Antibody design against a Filimonas DnaA C-terminal domain-containing protein

The target is the chromosomal replication initiator DnaA C-terminal domain-containing protein from Filimonas.

Target sequence: MANMLKRERGTFPANPDFEMWLVENKGNFALSSVAAVVCEALRVDIKHLRARDKPQWITDARQIYCYMARNLTNASYNEIAMRICRMHPSVISAERNIKDKIAIQDEIIVEKVNIVYSYFRRVEYANA

Starting antibody Fv, with heavy (H:) and light (L:) chains each numbered sequentially: VH: DVKLVESGGGLVKLGGSLKLSCAASGFTFDDYSLSWVRQTPEKRLELVAVILPSINLAYYPDTVKGRFTISRDNAQNTLYLQMSSLKSEDTALYYCARFYPRPDEYDDYWGQGTTLTVSS VL: DVVMTQTPLSLPVSLGDQASISCRSSQSVPPNSPNNFLHWYLQKPGQSPKLLIYKISNRYSGVPDRFSGSGSGTDFTLKISRVEAEDLGVYFCSQDTQFVFTFGGGTKLEIK

In silico complex, binder last:
Amino acid sequence: MANMLKRERGTFPANPDFEMWLVENKGNFALSSVAAVVCEALRVDIKHLRARDKPQWITDARQIYCYMARNLTNASYNEIAMRICRMHPSVISAERNIKDKIAIQDEIIVEKVNIVYSYFRRVEYANA
Amino acid sequence: DVKLVESGGGLVKLGGSLKLSCAASGFTFDDYSLSWVRQTPEKRLELVAVILPSINLAYYPDTVKGRFTISRDNAQNTLYLQMSSLKSEDTALYYCARFYPRPDEYDDYWGQGTTLTVSS
Amino acid sequence: DVVMTQTPLSLPVSLGDQASISCRSSQSVPPNSPNNFLHWYLQKPGQSPKLLIYKISNRYSGVPDRFSGSGSGTDFTLKISRVEAEDLGVYFCSQDTQFVFTFGGGTKLEIK
């Protein structure tokens, strides 16, 4: 199998299975599902993601929502931003910030992303 | 005043089926994850299902996956647990619960429970 | 699969004594994880479990300050500085990781 993710020089992925899973699941999730899983996994309310002046743990959750939404849905930057009452440049910035922190293996962000990933692996669509 | 009230428990034969209900009030039902937790006769507590605010996403531990289905009716503020292929180890008191952990606060609400007994 | 091991299973005390209950997890509870929180519950006869301590050491609303929680990594302790009659019941520790809420087997606090 071809290498589906390019590694930057001198960096290692925090969880190689996670990076492969993102590629395999692009477009497989609805935006509302991504928001629900991220909020549940990181113990935040959706209303906290929409508020402006928030502590770091809410800011981390908002940025991780943006990152996961870009990687798992076909939603536009505008659609992702509207769900959290932001403009699309905020989503671009959040996506880059989380990607960069994963690349340098920022301990706090990697731990939170791994928690979100484990939640996505364990949920399933309910019948009925 | 959050209130959760379970119903539908009873006596069921091995391999049988039963549907539990949980009537919820005192909060915006659609906004919360809801859970079923059971307490065995040995008093062990086990999570058996979670449904996320999206009615299409759920979690099940391996012990019940494929046999239990959690669902919600947001119009009636009611949570359900459909159980099938019941085993003796499913005998328990089943609680409906709302867990909402936050870094600075943790508001847990539990119902009174409804008993399922699985007999030979 | 986080296994929570509580000791002791039964803890007889006299009123006014200090009580100490241990909980050990099969996996470390990282301090920065919002989902790897260790909690303590009290279940009195005929009642559902009630949250007592959340995130290792935070007392839930209305819980007296004679209750304290501590620990890190895999080893956690609940202490009651002066046991009162309303403290009797079964104590559970729990950990909520990855939808896998797991509970200890319980410790019955009872009068000698």

All structures and binding effects here come from computation, not measurement.

1. Does swapping L: asparagine 35 to tyrosine, in CDR-L1, do anything to predicted binding? Yes, it strengthens it. The asparagine hydrogen-bonds to the backbone of the target's Ala41. Tyrosine gives up that bond and lies against the target's Leu42, Arg43, Lys112 and Ile115, whose hydrocarbon portions plausibly suit a ring. This design becomes the parent sequence, the one that later swaps build on and are compared with.

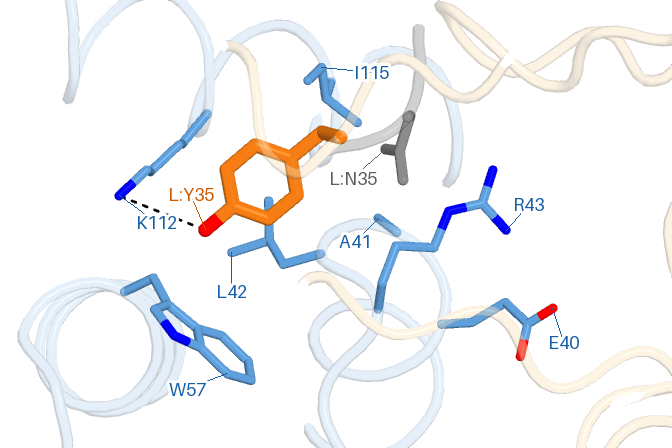
L: asparagine 35 to tyrosine near the target's Ala41, Leu42, Arg43, Lys112 and Ile115, with the old side chain gray, the new one orange and target residues blue. In every panel, a dashed line is a polar contact in that particular model; the discussion ignores those that don't recur across predictions.

2. Is a design with H: leucine 57 to valine and L: serine 33 to methionine a poorer predicted binder than the parent sequence? No, it is about equivalent. In CDR-H2, valine keeps leucine's contacts with the target's Ser33 and Tyr125 and adds Val123. In CDR-L1, methionine trades serine's hydrogen bond to the target's Glu111 for contact with Leu42, Lys112 and Ile115, while L:Tyr35 loses Lys112. Gains and losses may cancel, and neither swap is kept.

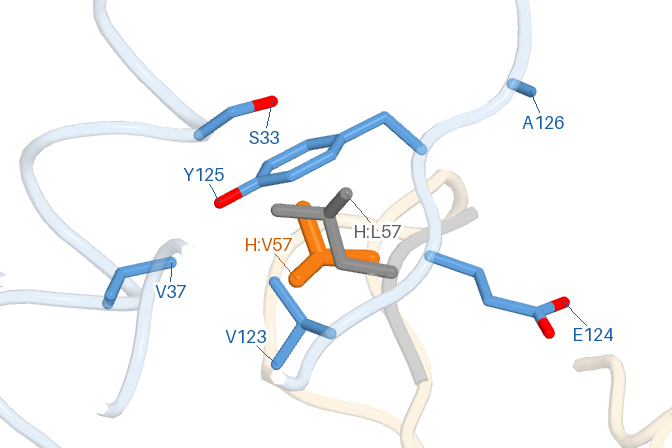
H: leucine 57 to valine, with the target's Ser33, Val123 and Tyr125.

3. Might swapping L: asparagine 36 to lysine be expected to weaken binding? Yes, poorer binding is expected. This CDR-L1 asparagine only grazes the target's Glu111, and lysine, despite its complementary charge, finds no lasting partner. The contacts do not explain the decline, and the asparagine stays.

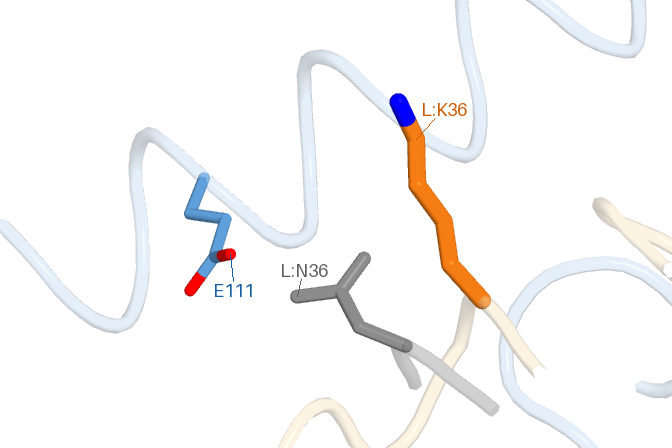
L: asparagine 36 to lysine, with the target's Glu111.

4. If we swap H: leucine 57 to glutamine, should we expect the binder to improve? No, expect a steep decline. Glutamine still touches the target's Tyr125, reaches Phe29 and Val123, and hydrogen-bonds to Ser33. But burying a polar amide among mostly hydrophobic neighbors probably costs more than that bond repays, which would also fit valine being tolerated in design 2. Leucine stays.

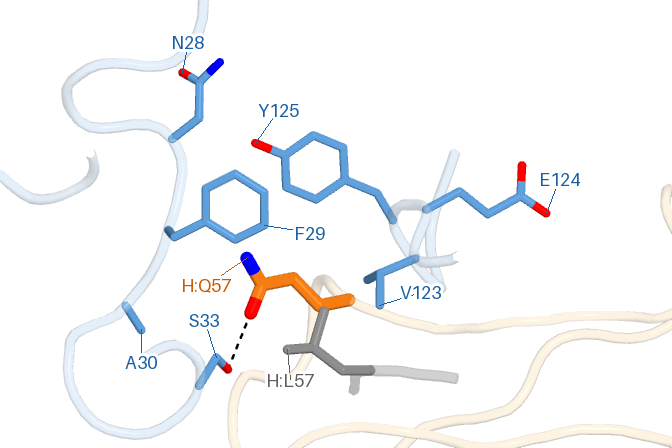
H: leucine 57 to glutamine, with the target's Phe29, Ser33, Val123 and Tyr125.

5. Does pairing H: isoleucine 55 to threonine with L: glutamine 98 to proline change predicted binding? Yes, it strengthens it. Neither old residue holds a stable contact in the parent sequence. In CDR-H2, threonine hydrogen-bonds to the target's Ser33 and touches Ala36, while in CDR-L3, proline settles against the target's Ala41, Ile115 and Tyr119. H:Arg102 also gains a salt bridge to the target's Glu40. Either swap could be responsible, and both enter the parent sequence.

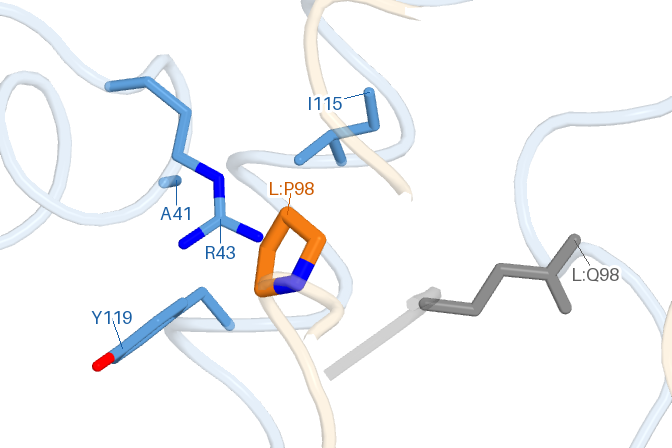
L: glutamine 98 to proline, with the old binder laid onto the new pose beside the target's Ala41, Arg43, Ile115 and Tyr119.

6. Is the design with L: tyrosine 35 to phenylalanine predicted to be a poorer binder? Yes, it is. The ring still meets the target's Leu42 and Ile115, but the contact with Lys112 goes, as does a backbone hydrogen bond that the parent sequence makes here with Arg43. The salt bridge from H:Arg102 to the target's Glu40 also disappears. Only a hydroxyl has been removed, so a polar tip may matter at this position. Tyrosine stays.

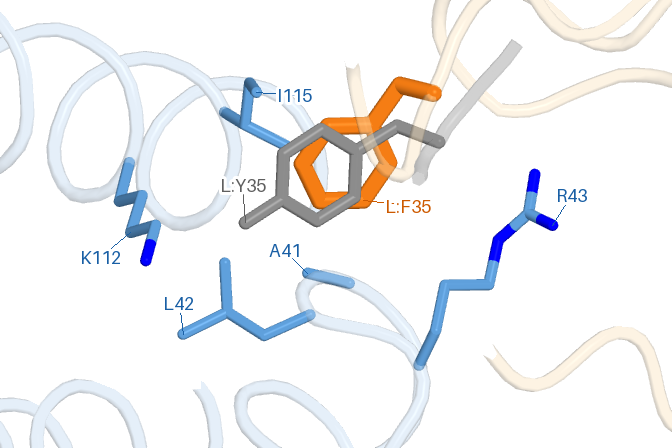
L: tyrosine 35 to phenylalanine, with the target's Leu42, Arg43, Lys112 and Ile115.

7. Might we expect H: aspartate 108 to alanine to weaken binding? No, binding should be similar. Neither side chain engages the target from this CDR-H3 position, so the charge seems to contribute little. The parent sequence is unchanged.

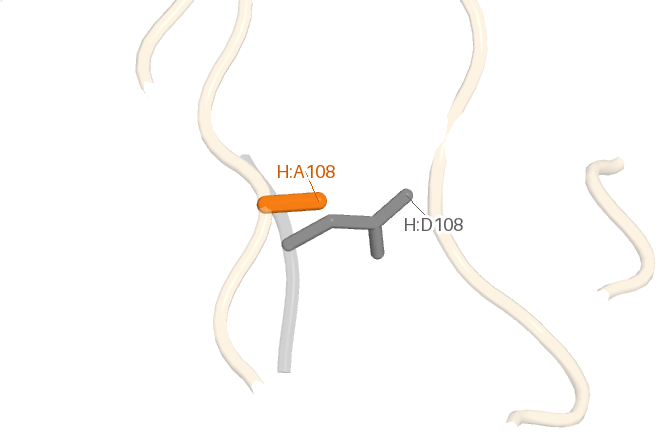
H: aspartate 108 to alanine, with no target residue near enough to draw.

8. If we introduce H: threonine 55 to isoleucine and H: asparagine 56 to tryptophan, should we expect improvement? No, expect a large decline. Isoleucine loses threonine's hold on the target's Ser33 and Ala36, making a backbone hydrogen bond to Asn127 instead. Tryptophan keeps the contact with the target's Tyr125 and the backbone pairing with Ala126, but loses the bond from asparagine's side chain to the Ala126 backbone. Either lost polar group could matter, and both swaps are dropped.

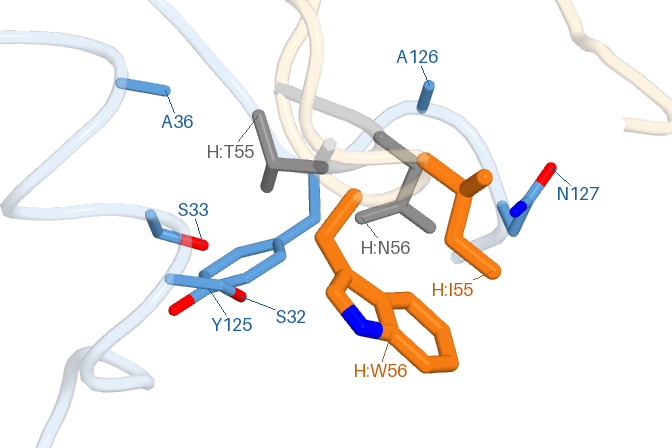
H: threonine 55 to isoleucine and H: asparagine 56 to tryptophan, with the target's Ser33, Ala36, Tyr125, Ala126 and Asn127.

9. Do H: asparagine 56 to isoleucine and H: arginine 102 to phenylalanine together affect predicted binding? Yes, they weaken it greatly. Isoleucine, like tryptophan, has no side-chain bond to offer the target's Ala126. In CDR-H3, phenylalanine keeps arginine's contacts with the target's Arg43 and Val44 and adds Asp45, but forfeits the salt bridge to Glu40. An uncharged ring probably suits these acidic neighbors poorly, though the two effects cannot be separated. Neither swap is kept.

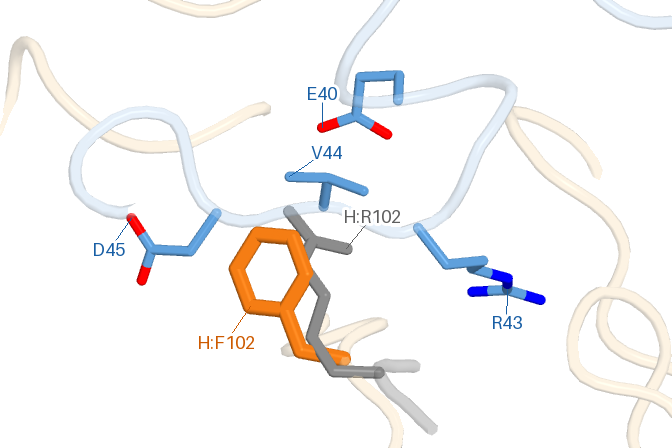
H: arginine 102 to phenylalanine, with the target's Glu40, Arg43, Val44 and Asp45.

10. Is a design that reverts L: tyrosine 35 to asparagine a poorer predicted binder? No, it is roughly equivalent. Asparagine loses the target's Leu42 and Lys112 but retains Ile115 and the backbone bond to Arg43. Its neighbors may compensate, as L:Pro34 now meets the target's Leu42 and Arg43, and L:Ser33 bonds to Glu111. Tyrosine's earlier advantage thus seems to depend on the surrounding sequence, and both residues that do well here have polar tips. The parent sequence keeps tyrosine.

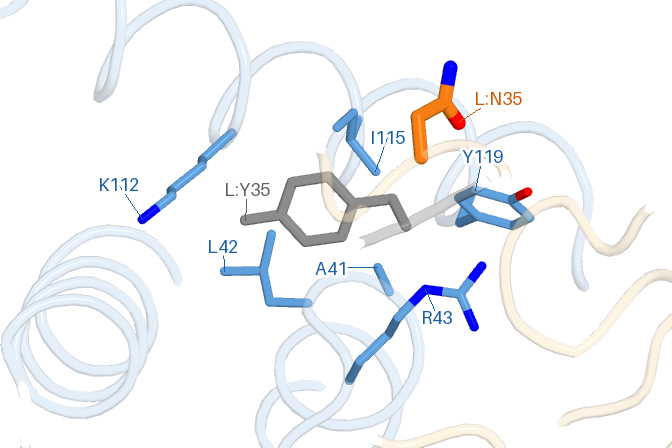
L: tyrosine 35 to asparagine, with the target's Leu42, Arg43, Lys112 and Ile115.

11. Might the design with H: proline 53 to leucine be expected to bind more poorly? No, binding should be much the same. Proline rests against the target's Glu40, and leucine extends that contact to Ala36 and Ile46. Nearby in CDR-H2, however, H:Thr55 lets go of the target's Ser33 and H:Asn56 of Tyr125, perhaps offsetting the gain. Proline stays.

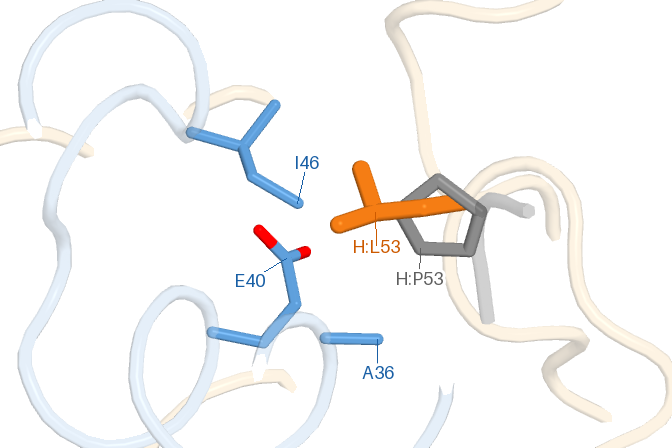
H: proline 53 to leucine, with the target's Ala36, Glu40 and Ile46.

12. With H: asparagine 56 to leucine and L: aspartate 96 to asparagine, should we expect a better binder? No, expect a decline. Leucine keeps the backbone pairing with the target's Ala126 but loses the side-chain bond, and touches Ala128 instead of Tyr125. In CDR-L3, asparagine still hydrogen-bonds to the target's Arg43 but lacks the charge for aspartate's salt bridge. Either change could account for the result, and neither is carried forward.

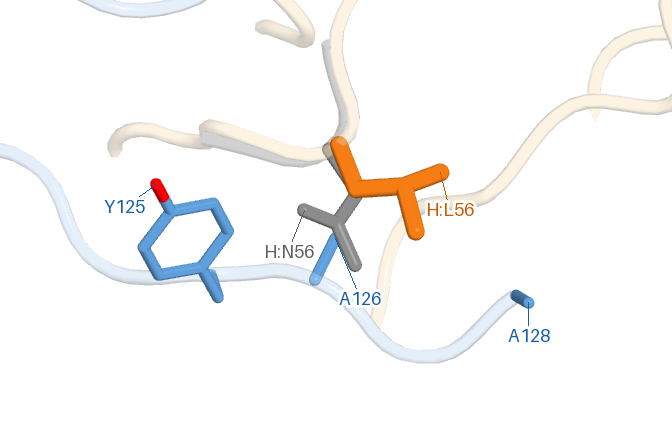
H: asparagine 56 to leucine, with the target's Tyr125, Ala126 and Ala128.

13. Does L: proline 34 to glutamate do anything to predicted binding? Yes, it weakens it. Both residues merely brush the target's Arg43, and glutamate forms no salt bridge. Farther off, H:Thr55 loses its bond to the target's Ser33. The local contacts offer no clear explanation, though proline may help shape CDR-L1. It stays.

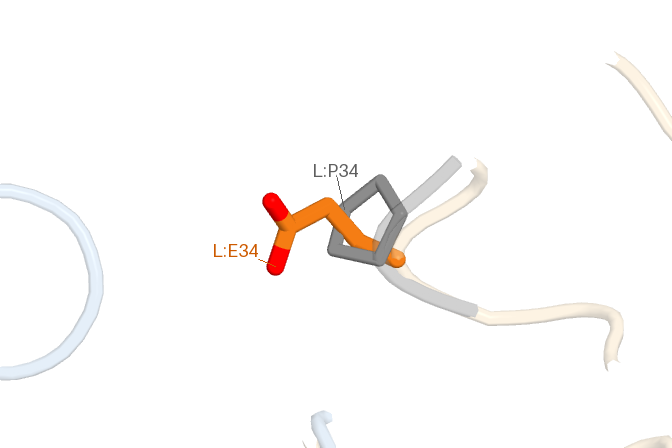
L: proline 34 to glutamate, with no target residue near enough to draw.

14. Is the design with L: valine 100 to isoleucine predicted to be a poorer binder? No, it is a better one. This CDR-L3 valine hardly reaches the target's Arg122, whereas isoleucine rests against both Arg122 and Tyr119, its extra carbon probably closing a gap. L:Pro34 and L:Thr97 also gain backbone hydrogen bonds to the target's Arg43 and Tyr119, respectively. The swap is kept.

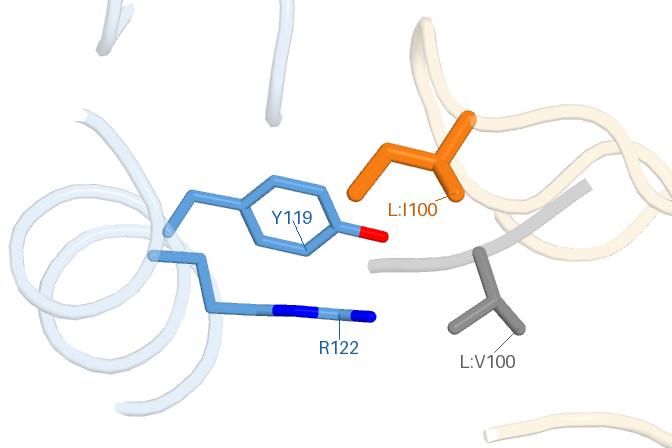
L: valine 100 to isoleucine, with the target's Tyr119 and Arg122.

Design 14 is the best overall, carrying H:Thr55, L:Tyr35, L:Pro98 and L:Ile100. Its interface is confidently modelled, and it is predicted to bind far better than the starting antibody.

Final sequence: VH: DVKLVESGGGLVKLGGSLKLSCAASGFTFDDYSLSWVRQTPEKRLELVAVILPSTNLAYYPDTVKGRFTISRDNAQNTLYLQMSSLKSEDTALYYCARFYPRPDEYDDYWGQGTTLTVSS VL: DVVMTQTPLSLPVSLGDQASISCRSSQSVPPNSPYNFLHWYLQKPGQSPKLLIYKISNRYSGVPDRFSGSGSGTDFTLKISRVEAEDLGVYFCSQDTPFIFTFGGGTKLEIK

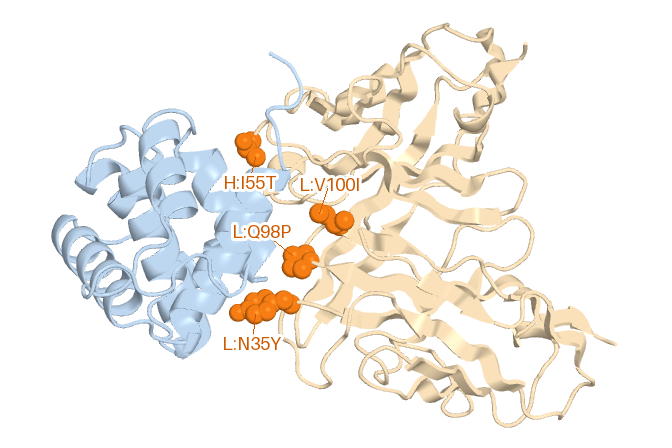
The whole final complex, with the target pale blue, the binder pale orange and side chains that differ from the start as orange spheres.

What, then, does this target want from a binder? Along its stretch from Glu124 to Ala126, the predictions favor backbone pairing with H:Ala58 and H:Asn56, with a nonpolar side chain at H:57 against the target's Phe29, Val123 and Tyr125. Every design replacing H:Asn56 fares worse, though each carries a second swap. The target's charged patch of Glu40, Arg43 and Asp45 is met by complementary partners: H:Arg102 and H:Ser33 for Glu40, L:Asp96 for Arg43, and H:Tyr100 for Asp45.

Around the target's Tyr119 and Arg122, the predictions favor hydrophobic cover from L:Pro98, L:Phe99 and L:Ile100, while its Ser33 is served by the small hydroxyl side chain of H:Thr55. Of these, only the isoleucine's benefit is shown on its own. Beside the target's Leu42 and Ile115, L:35 does well as tyrosine or, in the later background, asparagine.

The predictions argue against glutamine at H:57, phenylalanine at L:35, glutamate at L:34 and lysine at L:36. They also suggest caution about trading hydrogen bonds or salt bridges for hydrophobic bulk, since touching more of the target does not by itself improve predicted binding.